# Reshaping a minibinder against a Borreliaceae flagellar protein

Our target was a flagellar protein from Borreliaceae.

Target sequence: MSDNTNVILKKYLQDLILELKKLKAILEFENTKITQGIIDILETTNPKKDLIVNSINNYYTTINSWLKTQEQIQEEINKLIKDTLSLKEMIYTQYKNTYKMLKKIFAQKKAIPKIQFFKSSFNHKEPILLDVII

Starting binder sequence: MTLKELKKLSAEDLFDYFFEQVEKSGKFPIGYVHSAMNMYVEWKTGDLEEAFKKLLIKFIEELQ

Here is the predicted structure of the unmutated complex.
Amino acid sequence: MSDNTNVILKKYLQDLILELKKLKAILEFENTKITQGIIDILETTNPKKDLIVNSINNYYTTINSWLKTQEQIQEEINKLIKDTLSLKEMIYTQYKNTYKMLKKIFAQKKAIPKIQFFKSSFNHKEPILLDVII
Amino acid sequence: MTLKELKKLSAEDLFDYFFEQVEKSGKFPIGYVHSAMNMYVEWKTGDLEEAFKKLLIKFIEELQ
């Protein structure tokens, strides 16, 4: 077992945890604003979420590559992995809550602010998917 | 569900099913959920229902 590999893996996992916490904080802020009826906040928060999600994807790709080379995983590394899984579940819960709130707002058939965060750079034929199954 | 059955669902019902599949998988794929939420908002404020459904079907198939 390489001690150097464990040091690098620990650092990447700690950095991933920081990115996950940043995303969670943005989602909590978003949900507060949406609860107040301020749904155009998404025009402000979405570019920030896009960058963080891309960073998270890159960390997971690298971390999964390193984990595949390990026969045994250090206890400290396992704890960090469990922390990332817990954060992912919390983030998912926040997205689900946002979806539930937006669904209610959209169903009311009142004037809905236009939200434009894909139109300037989006091709309507086939969107490029982020391949993020980690 | 089969691909044929998924294509028959409304976009809203398909999105509900997507969330169910994410929970069943236990994987919580942040990128898929983020992308799907972005497309849902674009559908509701724009004209992208078919693209939204195509995205959801791709994600659901990966989770199964």

Every structure you will meet here was modeled, so take each effect on binding as a prediction rather than a measurement.

## 1. H34N

We began with H34N, and predicted binding was preserved. The binder's His34, on helix 3, had hydrogen-bonded to the target's Asp50 and Tyr95. The smaller asparagine kept both bonds and still touched target Val53, though it no longer reached Lys49. An amide could apparently do the ring's polar work. The starting sequence remained our working design.

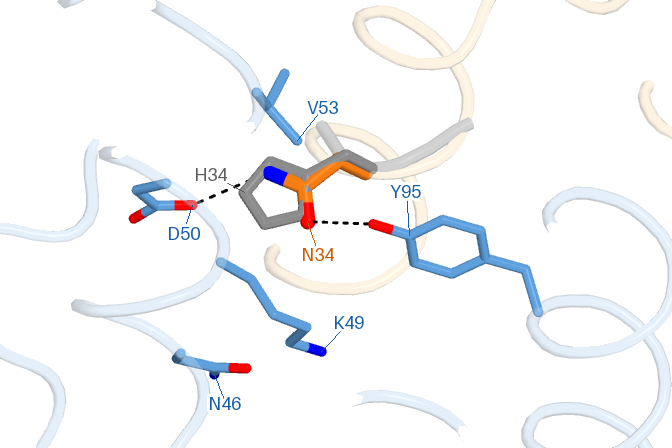
H34N near target Lys49, Asp50, Val53 and Tyr95, with the old side chain gray, the new one orange and target residues blue. Dashes in these pictures mark polar contacts in a single prediction; only those that persist from model to model count as bonds in the text.

## 2. E23K, F28H, H34R

There was reason to expect weaker binding from E23K, F28H and H34R, and we left them behind. Reversing the charge at binder position 23 removed a salt bridge to target Lys96 and a hydrogen bond to Tyr92. The binder's His28 lost the old ring's packing against target Glu89 and Tyr92, while its Arg34 paired with target Asp50 but let go of Tyr95. Any of these losses could have mattered.

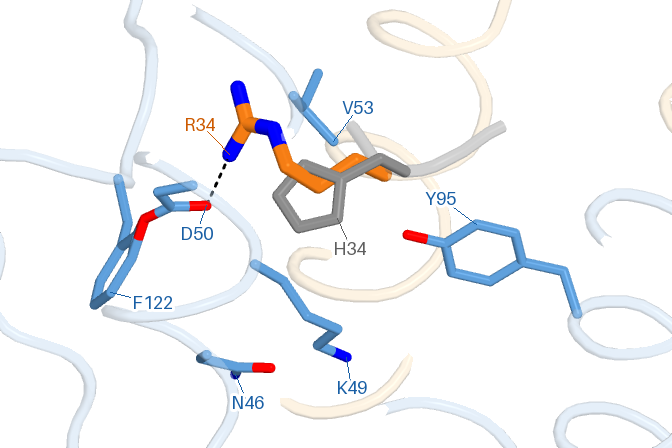
H34R beside target Asp50, Val53 and Tyr95.

## 3. K44R

K44R left us with a stronger predicted binder, which became the working design. Lysine and arginine both lay against the target's Phe106, and elsewhere the backbone of binder Gly31 gained a hydrogen bond to target Asp131. Arginine's flat, charged tip may suit an aromatic neighbor, but the contacts offered no clear explanation.

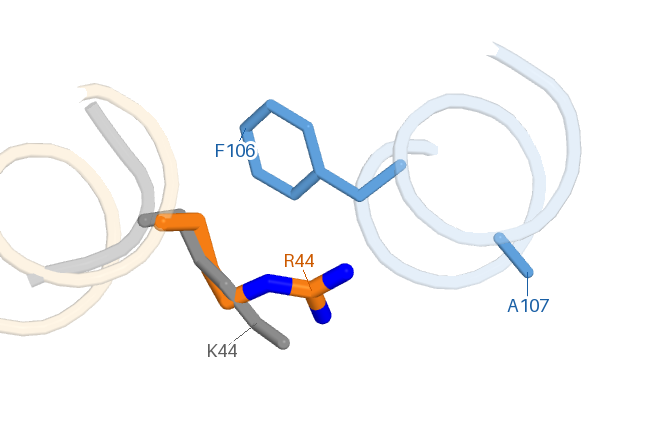
K44R with target Phe106 and Ala107.

## 4. F15Q, F19W, F28Y

For F15Q, F19W and F28Y, the computed verdict was impaired binding, so none was adopted. The binder's Gln15 still met target Tyr99, but its bulkier Trp19 leaned on target Tyr95 in place of Tyr92. Binder Tyr28 traded packing for backbone hydrogen bonds, and the whole binder shifted, its Glu23 also losing target Tyr92. Crowding around that tyrosine was one plausible cause.

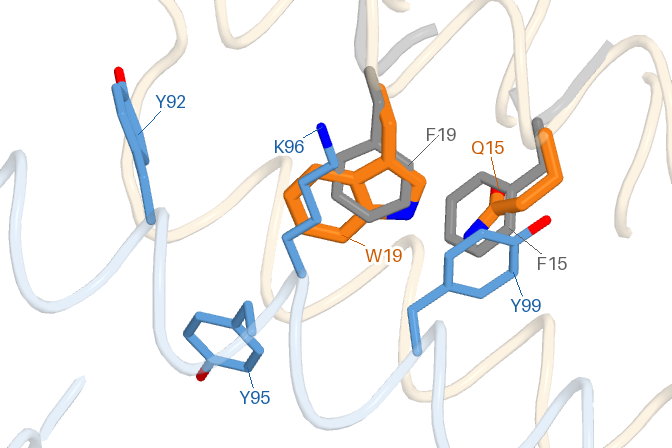
F19W and F15Q alongside target Tyr92, Tyr95, Lys96 and Tyr99.

## 5. K27R

With K27R, modeled binding held steady, and the working design stood. This binder loop residue bonded to target Lys88 through its backbone, which arginine could do equally well. Its packing simply moved from Ile133 to Leu129 in the target's tail.

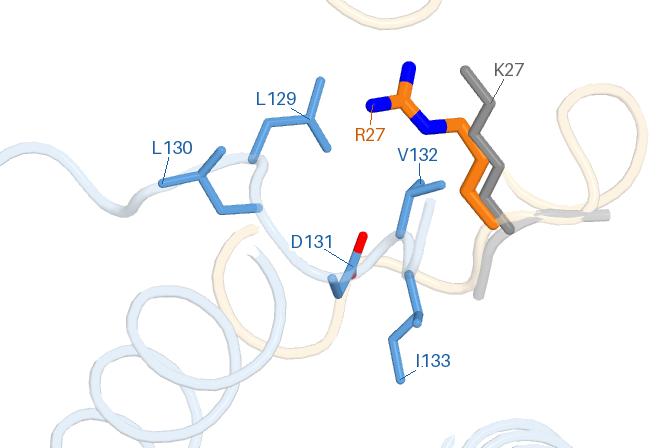
K27R near target Leu129, Asp131 and Ile133.

## 6. H34N

H34N, now on the design carrying K44R, was expected to weaken binding and was set aside. Again the binder's Asn34 held target Asp50 and Tyr95 and lost Lys49. This time, two hydrogen bonds that vanished were those from binder Gly31 to target Asp131 and from binder Asn38 to target Asn46. Compare that with the first step: the same local chemistry fared differently, perhaps because of its neighbors.

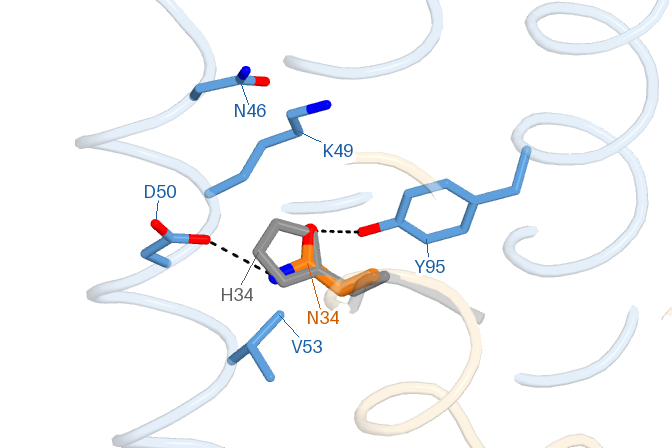
H34N among target Asn46, Lys49, Asp50 and Tyr95.

## 7. F19L, F28Y, E42Q

F19L, F28Y and E42Q made the binder stronger in prediction, and all three entered the working design. The binder's Leu19 gave up target Lys96 but stayed against Tyr92 and Tyr99. Its Tyr28 kept phenylalanine's packing and added a hydrogen bond to target Glu89, while its Gln42 reached target Phe122 as well as Phe117.

Recall that F28Y had lost its packing when paired with tryptophan at binder position 19. Leucine may have left it more room, though we could not credit any one mutation.

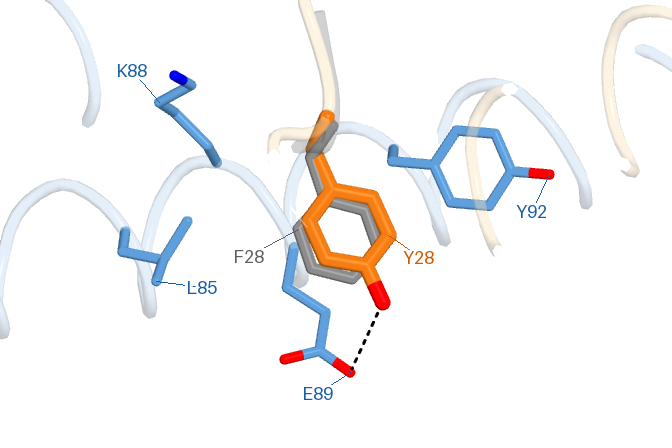
F28Y with target Leu85, Lys88, Glu89 and Tyr92.

## 8. S35L, Y40K, T45I

Next came S35L, Y40K and T45I, and the predicted verdict was an impaired binder, which we did not keep. Binder position 35 only grazed the target either way. The binder's Tyr40 and Thr45, however, had both rested on target Phe106, and neither replacement did; isoleucine made no lasting contact at all. Uncovering that aromatic ring probably contributed.

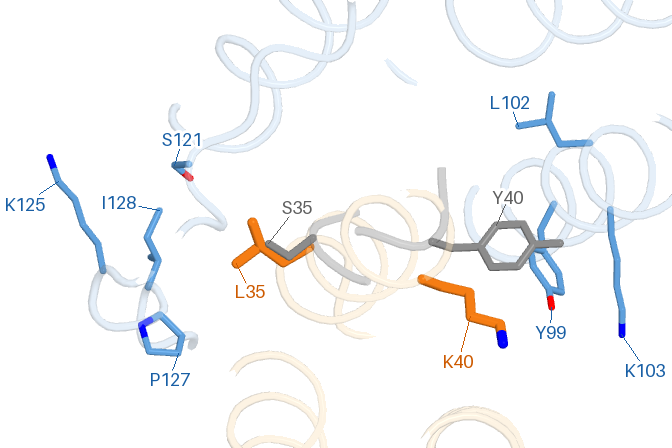
Y40K and S35L near target Tyr99, Lys103, Ser121 and Pro127.

## 9. Y32F, H34N, D47G

With Y32F, H34N and D47G, predicted binding was enhanced, giving a new working design. The binder's Phe32 released target Pro127 and Leu129, its Asn34 kept the familiar bonds to target Asp50 and Tyr95, and its position 47 had no stable contact before or after. The contacts did not explain the gain. Glycine might have eased the binder's loop, but it was never tested alone.

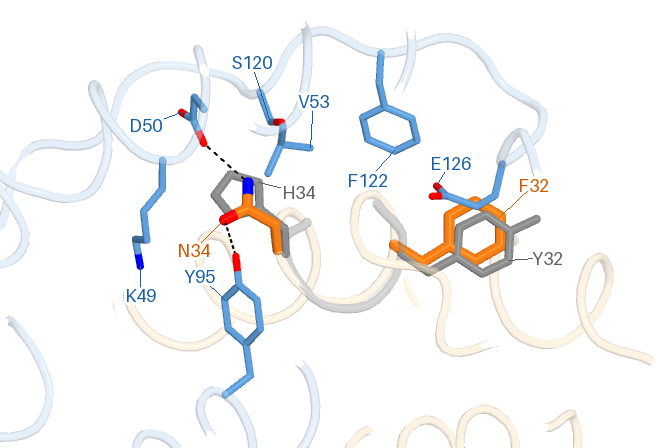
H34N and Y32F with target Asp50, Val53, Tyr95 and Phe122.

## 10. R44L

We had reason to expect neither stronger nor weaker binding from R44L, so arginine stayed. Leucine kept target Phe106 and added Leu102, but binder Tyr40 slipped off target Phe106, and binder Val41 lost target Leu42 and Phe117. Hydrophobic contact seemed merely to have been redistributed.

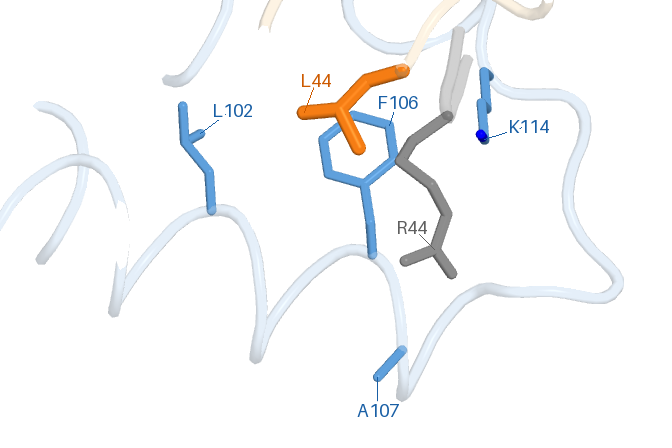
R44L beside target Leu102 and Phe106.

## 11. F32H, Q42E, R44Q

F32H, Q42E and R44Q left an equally good predicted binder, and the working design was unchanged. The binder's His32 just brushed target Leu129, its Glu42 met target Phe122, and its Gln44 took arginine's place against target Phe106. As in the previous step, a positive charge at binder position 44 looked dispensable.

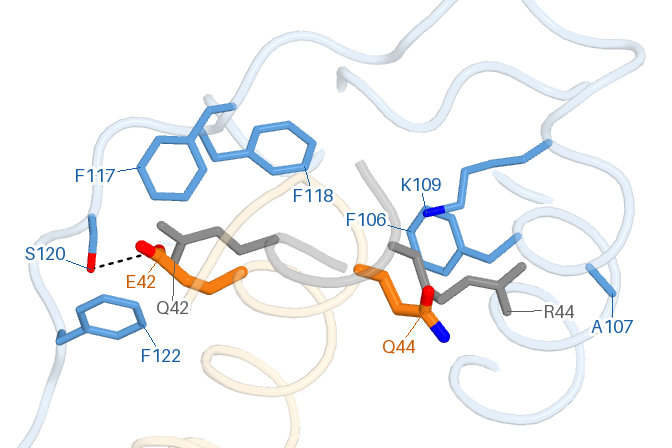
R44Q and Q42E near target Phe106, Phe117 and Phe122.

## 12. Q42L

For Q42L, the modeled verdict was equivalent binding, and glutamine was retained. Where the binder's glutamine had only skimmed target Phe117, leucine settled against both Phe117 and Phe122. That stretch of the target may be too mobile to reward extra packing.

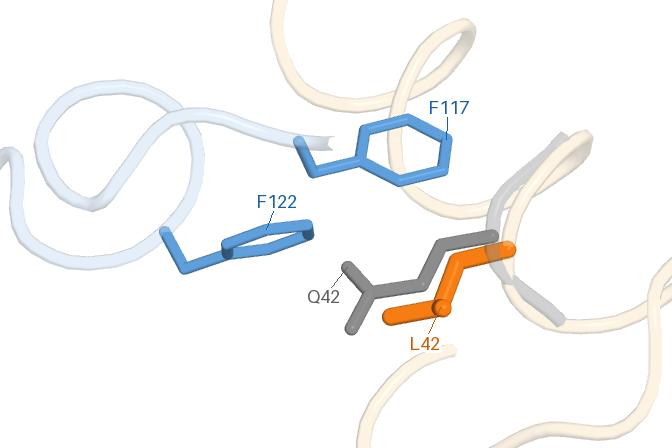
Q42L with target Phe117 and Phe122.

## 13. F15N

The F15N mutant preserved predicted binding without displacing the working design. Asparagine still lay against target Tyr99, as phenylalanine had, and added a hydrogen bond to it. Tyrosine offers both a ring and a hydroxyl, so the polar contact may have made up for the smaller surface.

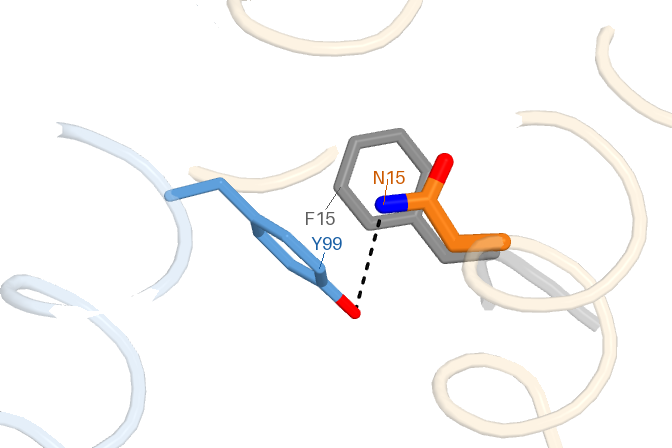
F15N next to target Tyr99.

## 14. F15W, G31V, M37W

F15W, G31V and M37W were expected to make binding weaker, and we dropped them. The binder's Trp15 stayed on target Tyr99, and its Val31 pressed on target Val53, Asn57 and Phe122, where glycine had made little contact. Binder Trp37 kept methionine's partners and added target Leu42 and Leu102. Notice that more contact did not help. The added bulk may have strained the fit, although the contacts alone did not show why.

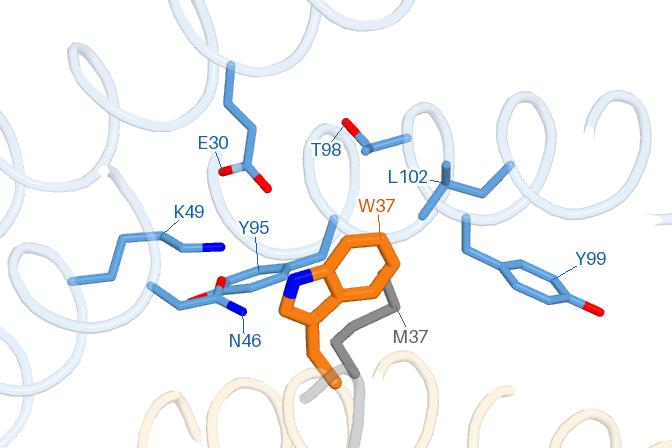
M37W among target Tyr95, Thr98, Tyr99 and Leu102.

## 15. K58Y

K58Y left the binder's predicted strength about where it was and was not carried forward. Lysine, on binder helix 4, had no persistent target partner, whereas tyrosine reached the target's Pro127. Once again, extra contact with the tail brought no evident benefit.

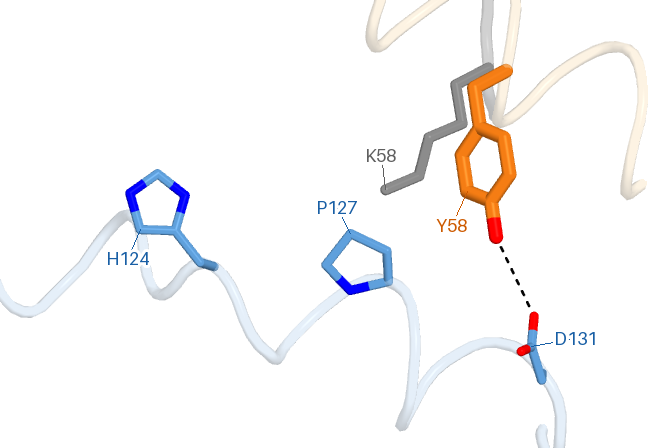
K58Y near target His124, Pro127 and Asp131.

## 16. K27R, N34Y, Y40K

On K27R, N34Y and Y40K, the predicted verdict was a severely impaired binder, and we discarded it. The binder sat on the target in a different way. Its Tyr34 had left target Asp50 and Tyr95 for Leu42, Glu43, Phe106 and Phe117. Its Arg27 exchanged target Lys88 for Ile128 and Asp131, and its Lys40 held neither target Tyr99 nor Phe106. Perhaps the large ring did not fit the old polar site, just as an aromatic support was removed.

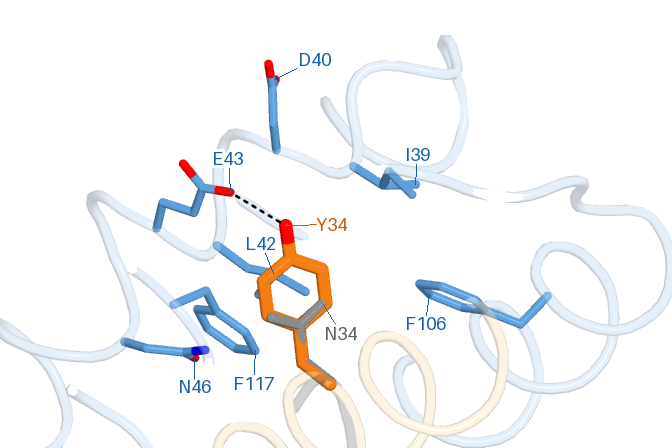
N34Y, with the old binder laid onto the new pose, near target Leu42, Glu43, Phe106 and Phe117.

## 17. E12N, L19M, E23Y

With E12N, L19M and E23Y, computed binding was maintained, and we stayed with the working design. The binder's Asn12 lost target Lys103, and its Met19 swapped target Tyr99 for Lys96. Binder Tyr23 gave up glutamate's salt bridge and hydrogen bond. Yet binder positions 19 and 23 both still covered target Tyr92, which may explain why those losses were tolerated.

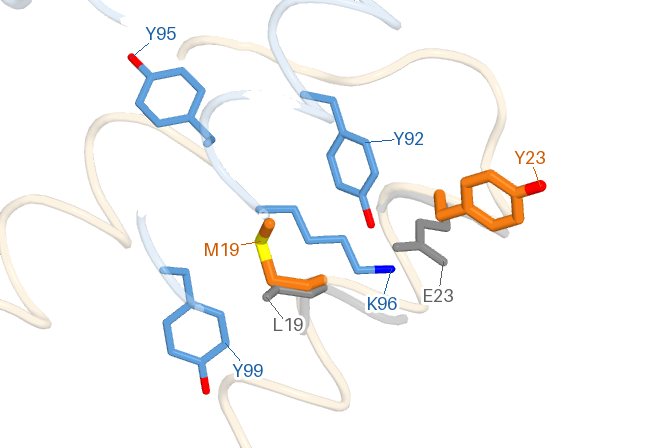
L19M and E23Y beside target Tyr92, Lys96 and Tyr99.

## 18. L19A, E23Q, F59I

There was reason to expect weaker binding from L19A, E23Q and F59I, so they were not kept. The binder's short Ala19 lost target Tyr92 and Tyr99, and its Gln23 touched only target Lys96, without the salt bridge. Binder position 59 had no firm target contact either way. The nearby binder loop found new backbone bonds, but its Tyr28 came off target Lys88 and Glu89. Thinner packing around target Tyr92 seemed a likely cost.

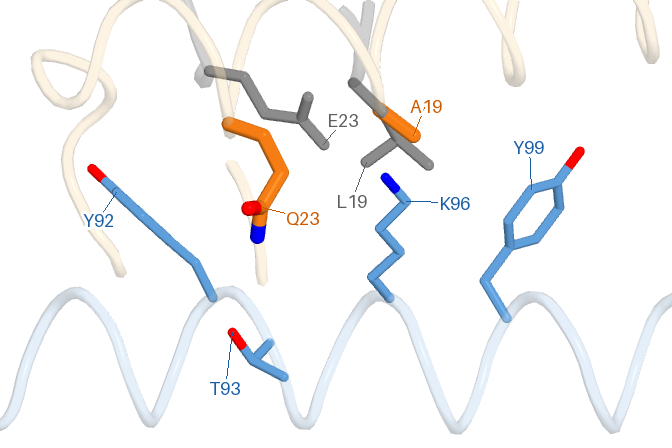
E23Q and L19A with target Tyr92, Lys96 and Tyr99.

## What the predictions favored

The best design came from step 9. It carried F19L, F28Y, Y32F, H34N, E42Q, K44R and D47G, and was predicted to bind far better than the start, with a confidently modeled interface.

Final binder sequence: MTLKELKKLSAEDLFDYFLEQVEKSGKYPIGFVNSAMNMYVQWRTGGLEEAFKKLLIKFIEELQ

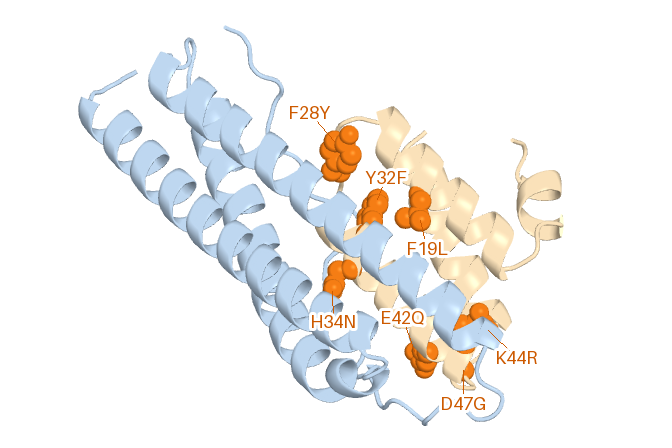
The whole final complex, with the target pale blue, the binder pale orange and side chains that differ from the start as orange spheres.

So what did this target want? First, the predictions favored keeping its Tyr92 covered. On the binder, that meant a medium-sized hydrophobic residue at 19, an aromatic ring at 28, and a residue at 23 that reached the tyrosine, with glutamate also pairing with target Lys96.

Second, they favored a close fit along binder helix 3. A modest polar side chain at 34 bridged target Asp50 and Tyr95, methionine at 37 lay against target Tyr95, Thr98 and Tyr99, and the binder's Tyr40, Arg44 and Thr45 gathered around target Phe106. Binder positions 15, 42 and 44 accepted both polar and hydrophobic residues, and extra packing on the target's tail earned little.

The cautions came mostly from combined mutations, so hold them more loosely. The predictions favored avoiding alanine or tryptophan at binder position 19, lysine at 23 or 40, arginine or tyrosine at 34, and added bulk at 15, 31 and 37 together.